A Minibinder for a Surface-Adhesin Protein E-like Domain

How can a small protein cover exposed aromatic rings while also satisfying the charged and polar groups around them? That was the problem posed by the target, a surface-adhesin protein E-like domain-containing protein from a Betaproteobacteria bacterium. No binding was measured here; every structure and effect is a prediction.

The target sequence: MKSLVMLLILSLQTAAWAEWVKVDETDKTVIYIDPERIQKNAQFPTAWQLSDYRSPTQRGVLSSQNLIEFDCKAKRRRTLAFVSHSENMGEGPAKFKNLKAGQWHPVPHDSVAEKIMEMACEQ

The starting 78-residue binder: EEEEDFDSEDPIDQFERFVNRLKEKYLENGVSDPRLKRAIRAFIKAVDNADGEVVFYFDLDSVDDDELLRKLEEFLNQ

Computed backbone of the complex, before any changes:
């Protein structure tokens, strides 16, 4: 009895949480955020951003998922990890991964990063 | 002093620039330590054939050649 319930919960979780909401776009890239994967920790919220490219990069990447951490008080951000794909919209297996946190950068006013910070820092 | 651009801030663009900078500095115009040249060629080949590889990038001017060789050998032996 208990094993069947655990299997159903796991399968429902994997199917239900991949919904990208468009935030902005450039001539090269459409930018999305996943509101269901915003993690509102005590100090530094995180969010997954998808960059979907109109043309492949030099090494054949068509999309990247970036885990971004925000310092809501100081209005700074950094990338904690990225995963890149040879298919659009984060589809298919990862091509490249990087798991080393980057440097903190100020979030510019009137930027795409500011839009995402407002969503991630929203109470 | 580099201008900030949303596309140039993208980690995948930083990584691809790192690979291109590595080729330029050490394979086209750099000092030819044979061990380092072999490691760089192997890294670039692994990157070109990547299928889920955990990669790295950094400011090449922040390390000397011995440290660069150590980082490349760590990657190639994983």
């Amino acid at each position: 009895m208990k094993s069947l319930v655990m299997l159903l919960i796991l399968s429902l979780q994997t199917a239900a949480w991949a919904e990208w909401v468009k935030v902005d776009e450039t001539d090269k890239t459409v930018i999305y955020i996943d509101p269901e994967r915003i993690q509102k920790n005590a100090q530094f919220p995180t969010a997954w951003q998808l960059s979907d490219y109109r043309s492949p990069t030099q090494r054949g990447v068509l999309s990247s998922q970036n885990l971004i951490e925000f310092d809501c008080k100081a209005k700074r951000r950094r990338t904690l990890a990225f995963v890149s794909h040879s298919e659009n919209m984060g589809e298919g297996p990862a091509k490249f991964k990087n798991l080393k946190a980057g440097q903190w950068h100020p979030v510019p006013h009137d930027s795409v990063a500011e839009k995402i910070m407002e969503m991630a820092c929203e109470q | 002093e580099e201008e900030e651009d949303f596309d140039s801030e993208d980690p995948i663009d930083q990584f691809e620039r790192f690979v291109n900078r590595l080729k330029e500095k050490y394979l086209e115009n750099g000092v030819s330590d044979p061990r380092l040249k072999r490691a760089i060629r192997a890294f670039i080949k692994a990157v070109d054939n990547a299928d889920g590889e955990v990669v790295f990038y950094f400011d090449l001017d922040s390390v000397d050649d011995d440290e660069l060789l150590r980082k490349l050998e760590e990657f190639l032996n994983q």

At the outset, the binder's second helix laid P11, I12 and F15 across a target patch that included Y53, F82 and F96. Further along, its E16 and N20 hydrogen-bonded to the target loop carrying R59, while a short binder strand paired with the target's backbone around K97. Each candidate was compared with its parent, the best design up to that point.

The first candidate, F15H with D48E, was expected to be a much weaker binder. The binder's F15 had rested on target F96, whereas D48 only grazed target R59. No reliable complex emerged, so new contacts could not be read, but a smaller, more polar ring plausibly suited that hydrophobic spot poorly.

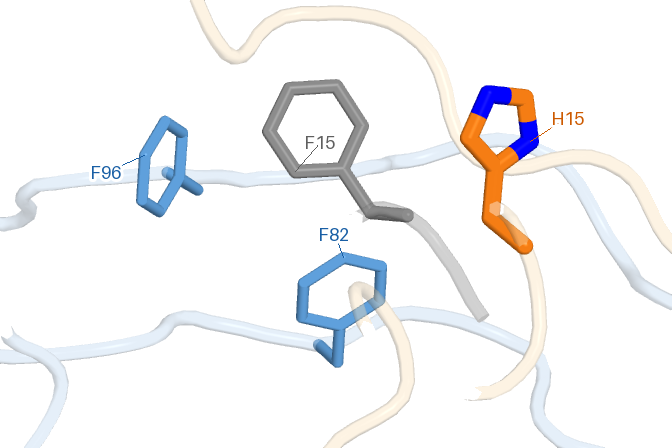
F15H near target F82 and F96, with the old side chain gray, the new one orange and target residues blue. Throughout, dashed lines are the polar contacts of just the one model drawn; some don't hold up in repeat predictions, and the text doesn't count them.

With P11V, N20H, V47S and A50F, predicted affinity was far lower, and the binding mode became uncertain. In the parent, P11 lay against target N66, T79 and F82, N20 bonded to target Q58 and R59, and V47 and A50 flanked target F96. Any of these disturbances could have been responsible.

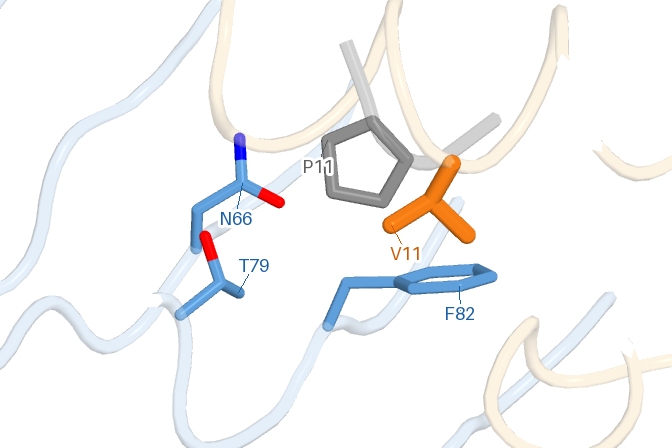
P11V laid onto the parent's pose, beside target N66, T79 and F82.

P11E and D48N gave lower predicted affinity. Binder N48 gained a hydrogen bond to target R59, but E11 left the proline's seat for target T26. The binder shifted, and its D10 and I12 lost their hold on target Y53. A carboxylate probably fitted badly where a compact nonpolar ring had been.

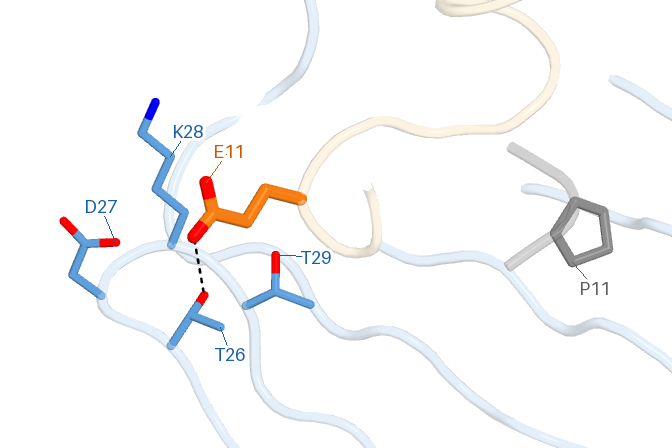
P11E near target T26, D27, K28 and T29, with the parent laid onto the new pose.

The candidate carrying D7E, D10N, D13E and V47M was expected to bind more weakly. E7 reached a hydrogen bond with target H105, and E13 brushed target Y53. However, N10 kept its bond to Y53 without the former packing, M47 scarcely met target F96, and binder E16 stopped packing against target Q58. The new bond apparently did not repay the looser fit.

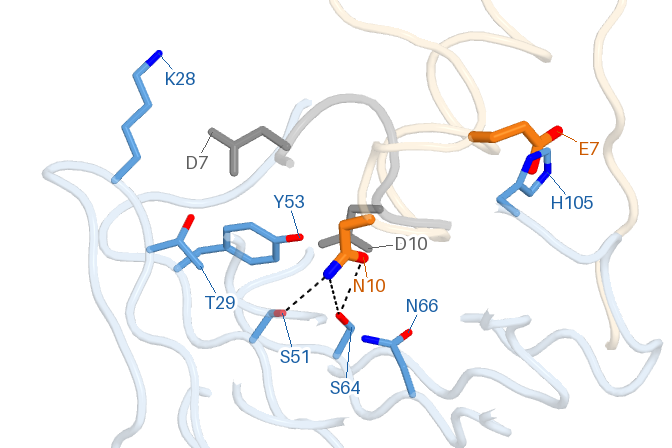
D10N and D7E, with target residues including K28, Y53 and H105.

Predicted affinity dropped sharply with E16T and G52M, which left no trustworthy docked structure. The parent's E16 had bonded to target T57 and the backbone of Q58 and R59, a reach threonine probably could not match. Binder G52 had made backbone bonds with target A94 and K95, where glycine's flexibility may also have mattered.

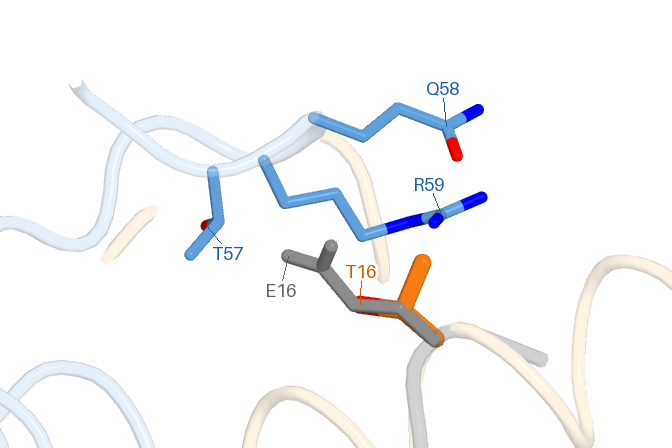
E16T laid onto the parent's pose, near target T57, Q58 and R59.

F15L together with N20D was expected to be a far weaker binder, with no settled placement on the target. Leucine stayed hydrophobic but lacked the flat face that F15 had offered target F96. Aspartate removed the amide that had bonded to target Q58 and R59. Their effects could not be separated.

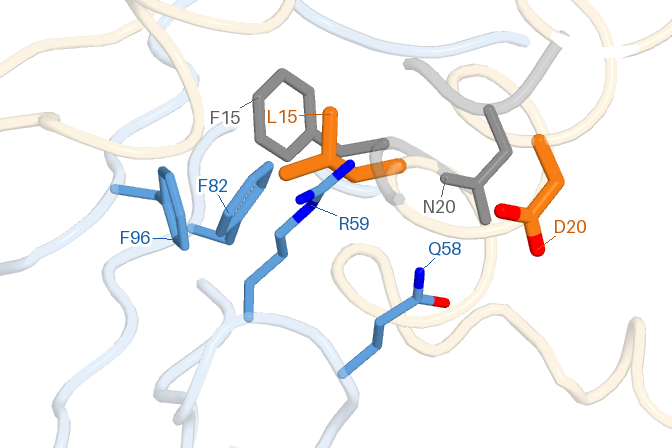
F15L and N20D, with target Q58, R59, F82 and F96.

For D7E with E16Y, predicted affinity was again much lower, and the pose was unresolved. Binder D7 had no stable contact, and E7 had earlier been compatible with a defined complex. Suspicion therefore fell on the bulky tyrosine, which displaced the carboxylate engaging the target's R59 loop.

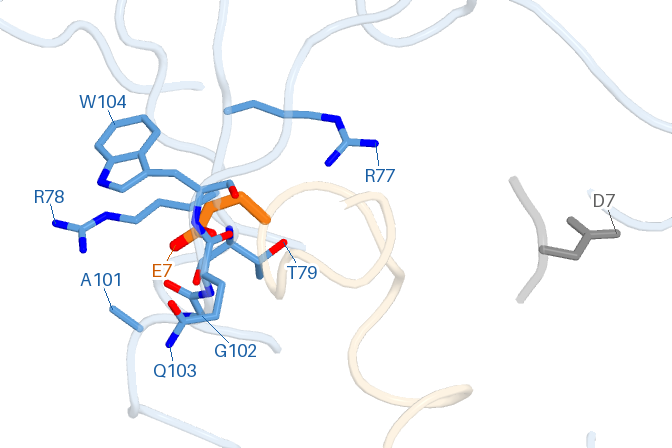
D7E laid onto the parent's pose, near target residues including R77, T79, Q103 and W104.

F6K and A50Q made for a much weaker predicted binder that could not be placed reliably. A50 had nestled against target F96, where a longer, polar glutamine may have been awkward. Binder F6 had no lasting target contact, so the interface did not explain any cost there.

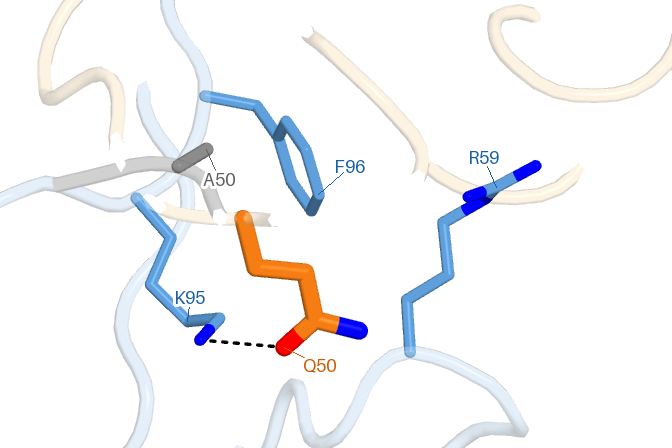
A50Q, with target R59, K95 and F96.

Combining E9K, E16S, A50S and F56R lowered predicted affinity greatly and gave no dependable complex. Serine was probably too short to preserve the bonds of E16, and S50 made a neighbor of target F96 polar. Binder E9 had lain near target R77, which a lysine might repel, while F56 had only skimmed target N98.

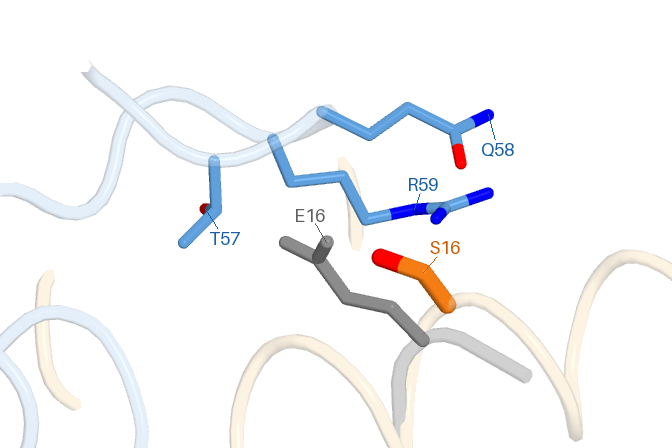
E16S laid onto the parent's pose, near target T57, Q58 and R59.

The candidate with I12Q and A50P was expected to be a stronger binder and became the parent. Q12 kept the isoleucine's packing on target Y53 and V61, gave up F96, and added a hydrogen bond to target S84, suggesting room for a polar tip. P50 eased away from F96 and lightly touched target K95. As the pose shifted, some hydrogen bonds were lost, but binder F15 gained target F82 and E16 formed a salt bridge with target R59.

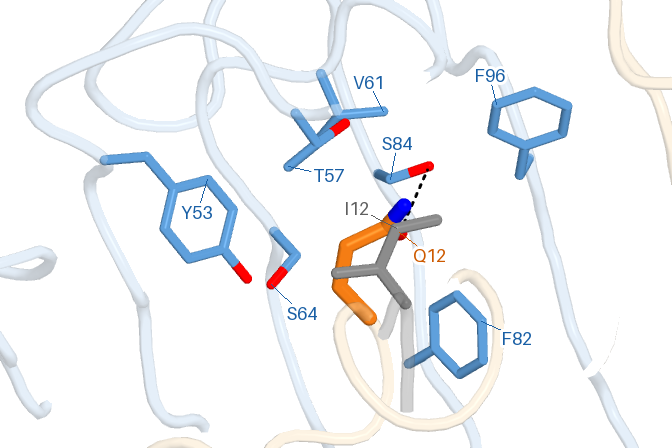
I12Q among target residues including Y53, V61, S84 and F96.

With E1S and F58I, predicted affinity was higher, and both were carried forward. Binder position 1 had no regular contact before or after, and position 58 kept its backbone hydrogen bond to target N98. The contacts did not explain this gain.

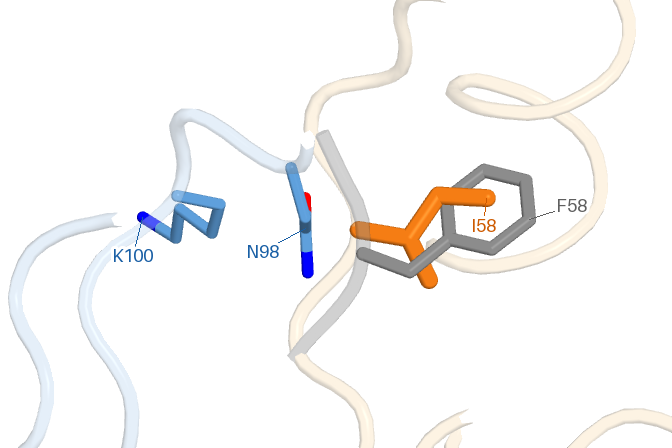
F58I, with target N98 and K100.

F15Y, E16Q, V47T and E53G produced a far weaker expected binder with no clear binding mode. They added hydroxyls at two positions touching target F96, and removed the charges through which binder E16 and E53 had paired with target R59 and K97. Either kind of change could have been costly.

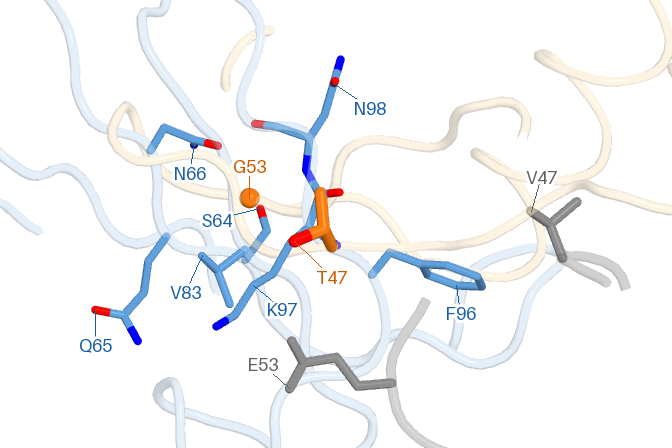
E53G and V47T laid onto the parent's pose, with target residues including F96, K97 and N98.

Predicted affinity was much lower for Q12H with V47A, and the docking was again uncertain. A rigid histidine may have been unable to follow glutamine past target Y53 and V61 to S84. Alanine also offered target F96 less surface than valine had.

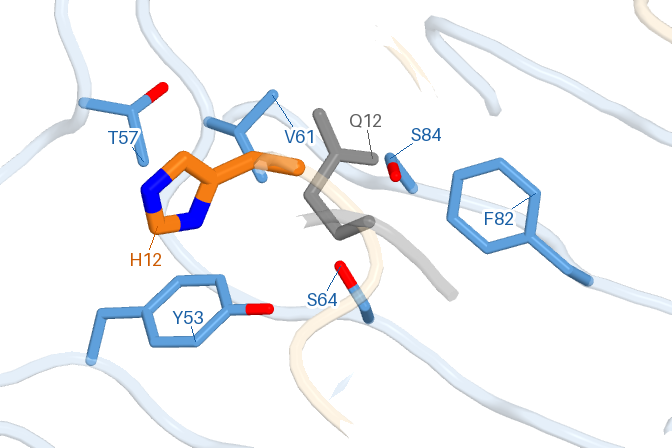
Q12H, with target residues including Y53, V61 and S84.

The set Q12I, N20D, P50A and D61E was expected to bind more weakly. Binder E61 gained hydrogen bonds to target H105 and the backbone of Q103, while D20 found no stable partner and A50, like proline, made only glancing contact. I12 packed against target Y53, T57 and V61 but could not bond to S84. Undoing the earlier pair of replacements at 12 and 50 was the likeliest cost.

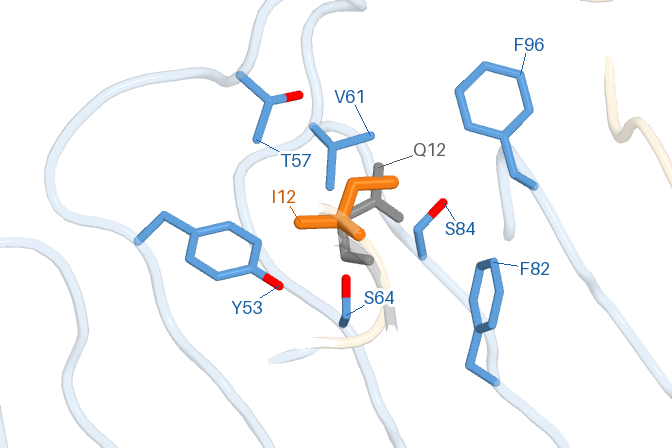
Q12I among target residues including Y53, T57, V61 and S84.

F15W with D48A sent predicted affinity far lower, without a credible pose. The parent's F15 fitted among target R59, F82 and F96, a space perhaps too tight for tryptophan. Alanine also abolished the salt bridge that binder D48 now made with R59.

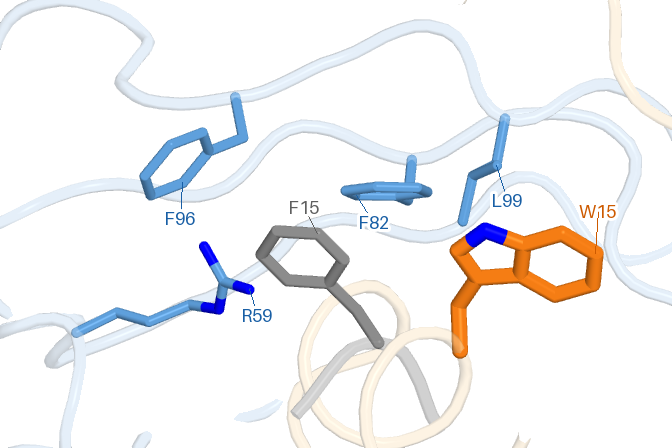
F15W, with target R59, F82, F96 and L99.

A much weaker binder was also expected from F15K and D61S, for which no convincing complex formed. Binder D61 had only brushed target Q103 and H105. The more likely problem was lysine, which would bring a positive charge between the target's aromatic rings and close to R59.

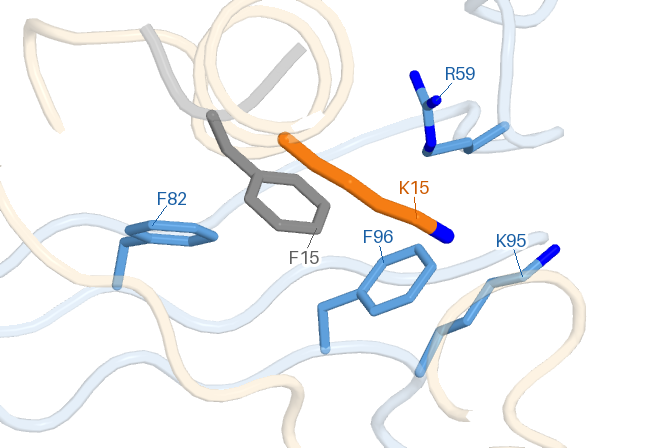
F15K laid onto the parent's pose, near target R59, F82, K95 and F96.

N20D, V47A, Y57S and D61E raised predicted affinity, and all were kept. This time D20 formed a salt bridge with target R59, and the longer E61 again bonded to target Q103 and H105. A47 and S57 loosened their packing on target F96 and L99, respectively, while the backbone of binder N49, D51 and G52 gained hydrogen bonds to target K95. No single replacement could be credited, but the earlier setbacks involving D20, A47 or E61 evidently did not rule those residues out.

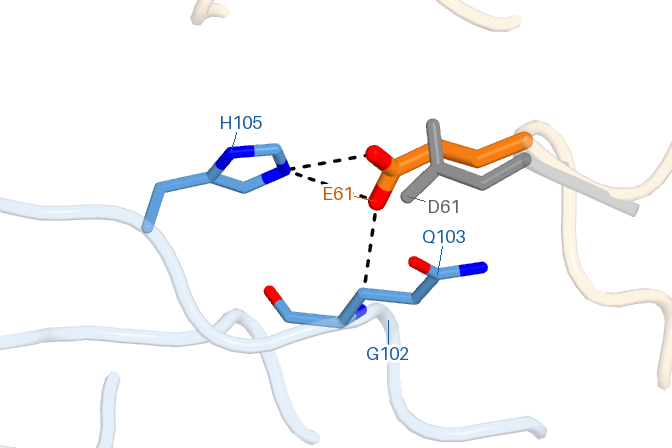
D61E, with target G102, Q103 and H105.

That candidate was the best overall, with predicted affinity far higher than at the start. It carried E1S, I12Q, N20D, V47A, A50P, Y57S, F58I and D61E.

Its sequence: SEEEDFDSEDPQDQFERFVDRLKEKYLENGVSDPRLKRAIRAFIKAADNPDGEVVFSIDLESVDDDELLRKLEEFLNQ

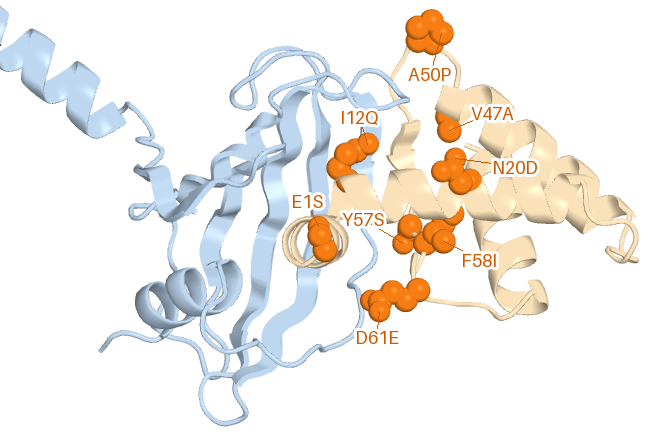
The final complex, with the target pale blue, the binder pale orange and side chains that differ from the start as orange spheres.

Taken together, the predictions favored a closely fitted core on the binder: proline at 11 against target N66, T79 and F82, phenylalanine at 15 on target F82 and F96, and glutamine at 12, packing on target Y53 while bonding to S84. Around this they favored acids, with D10 at target Y53, E16, D20 and D48 at target R59, E53 at target K97, and E61 at target Q103 and H105. Binder V54 and F56 completed the interface by pairing with the target's backbone from K95 to L99.

The predictions argued against replacing P11, F15 or E16, even conservatively, although those changes always came with others. They also discouraged trading close packing for an isolated hydrogen bond. The favored binder covered the target's aromatic rings snugly and met the surrounding basic residues with carboxylates.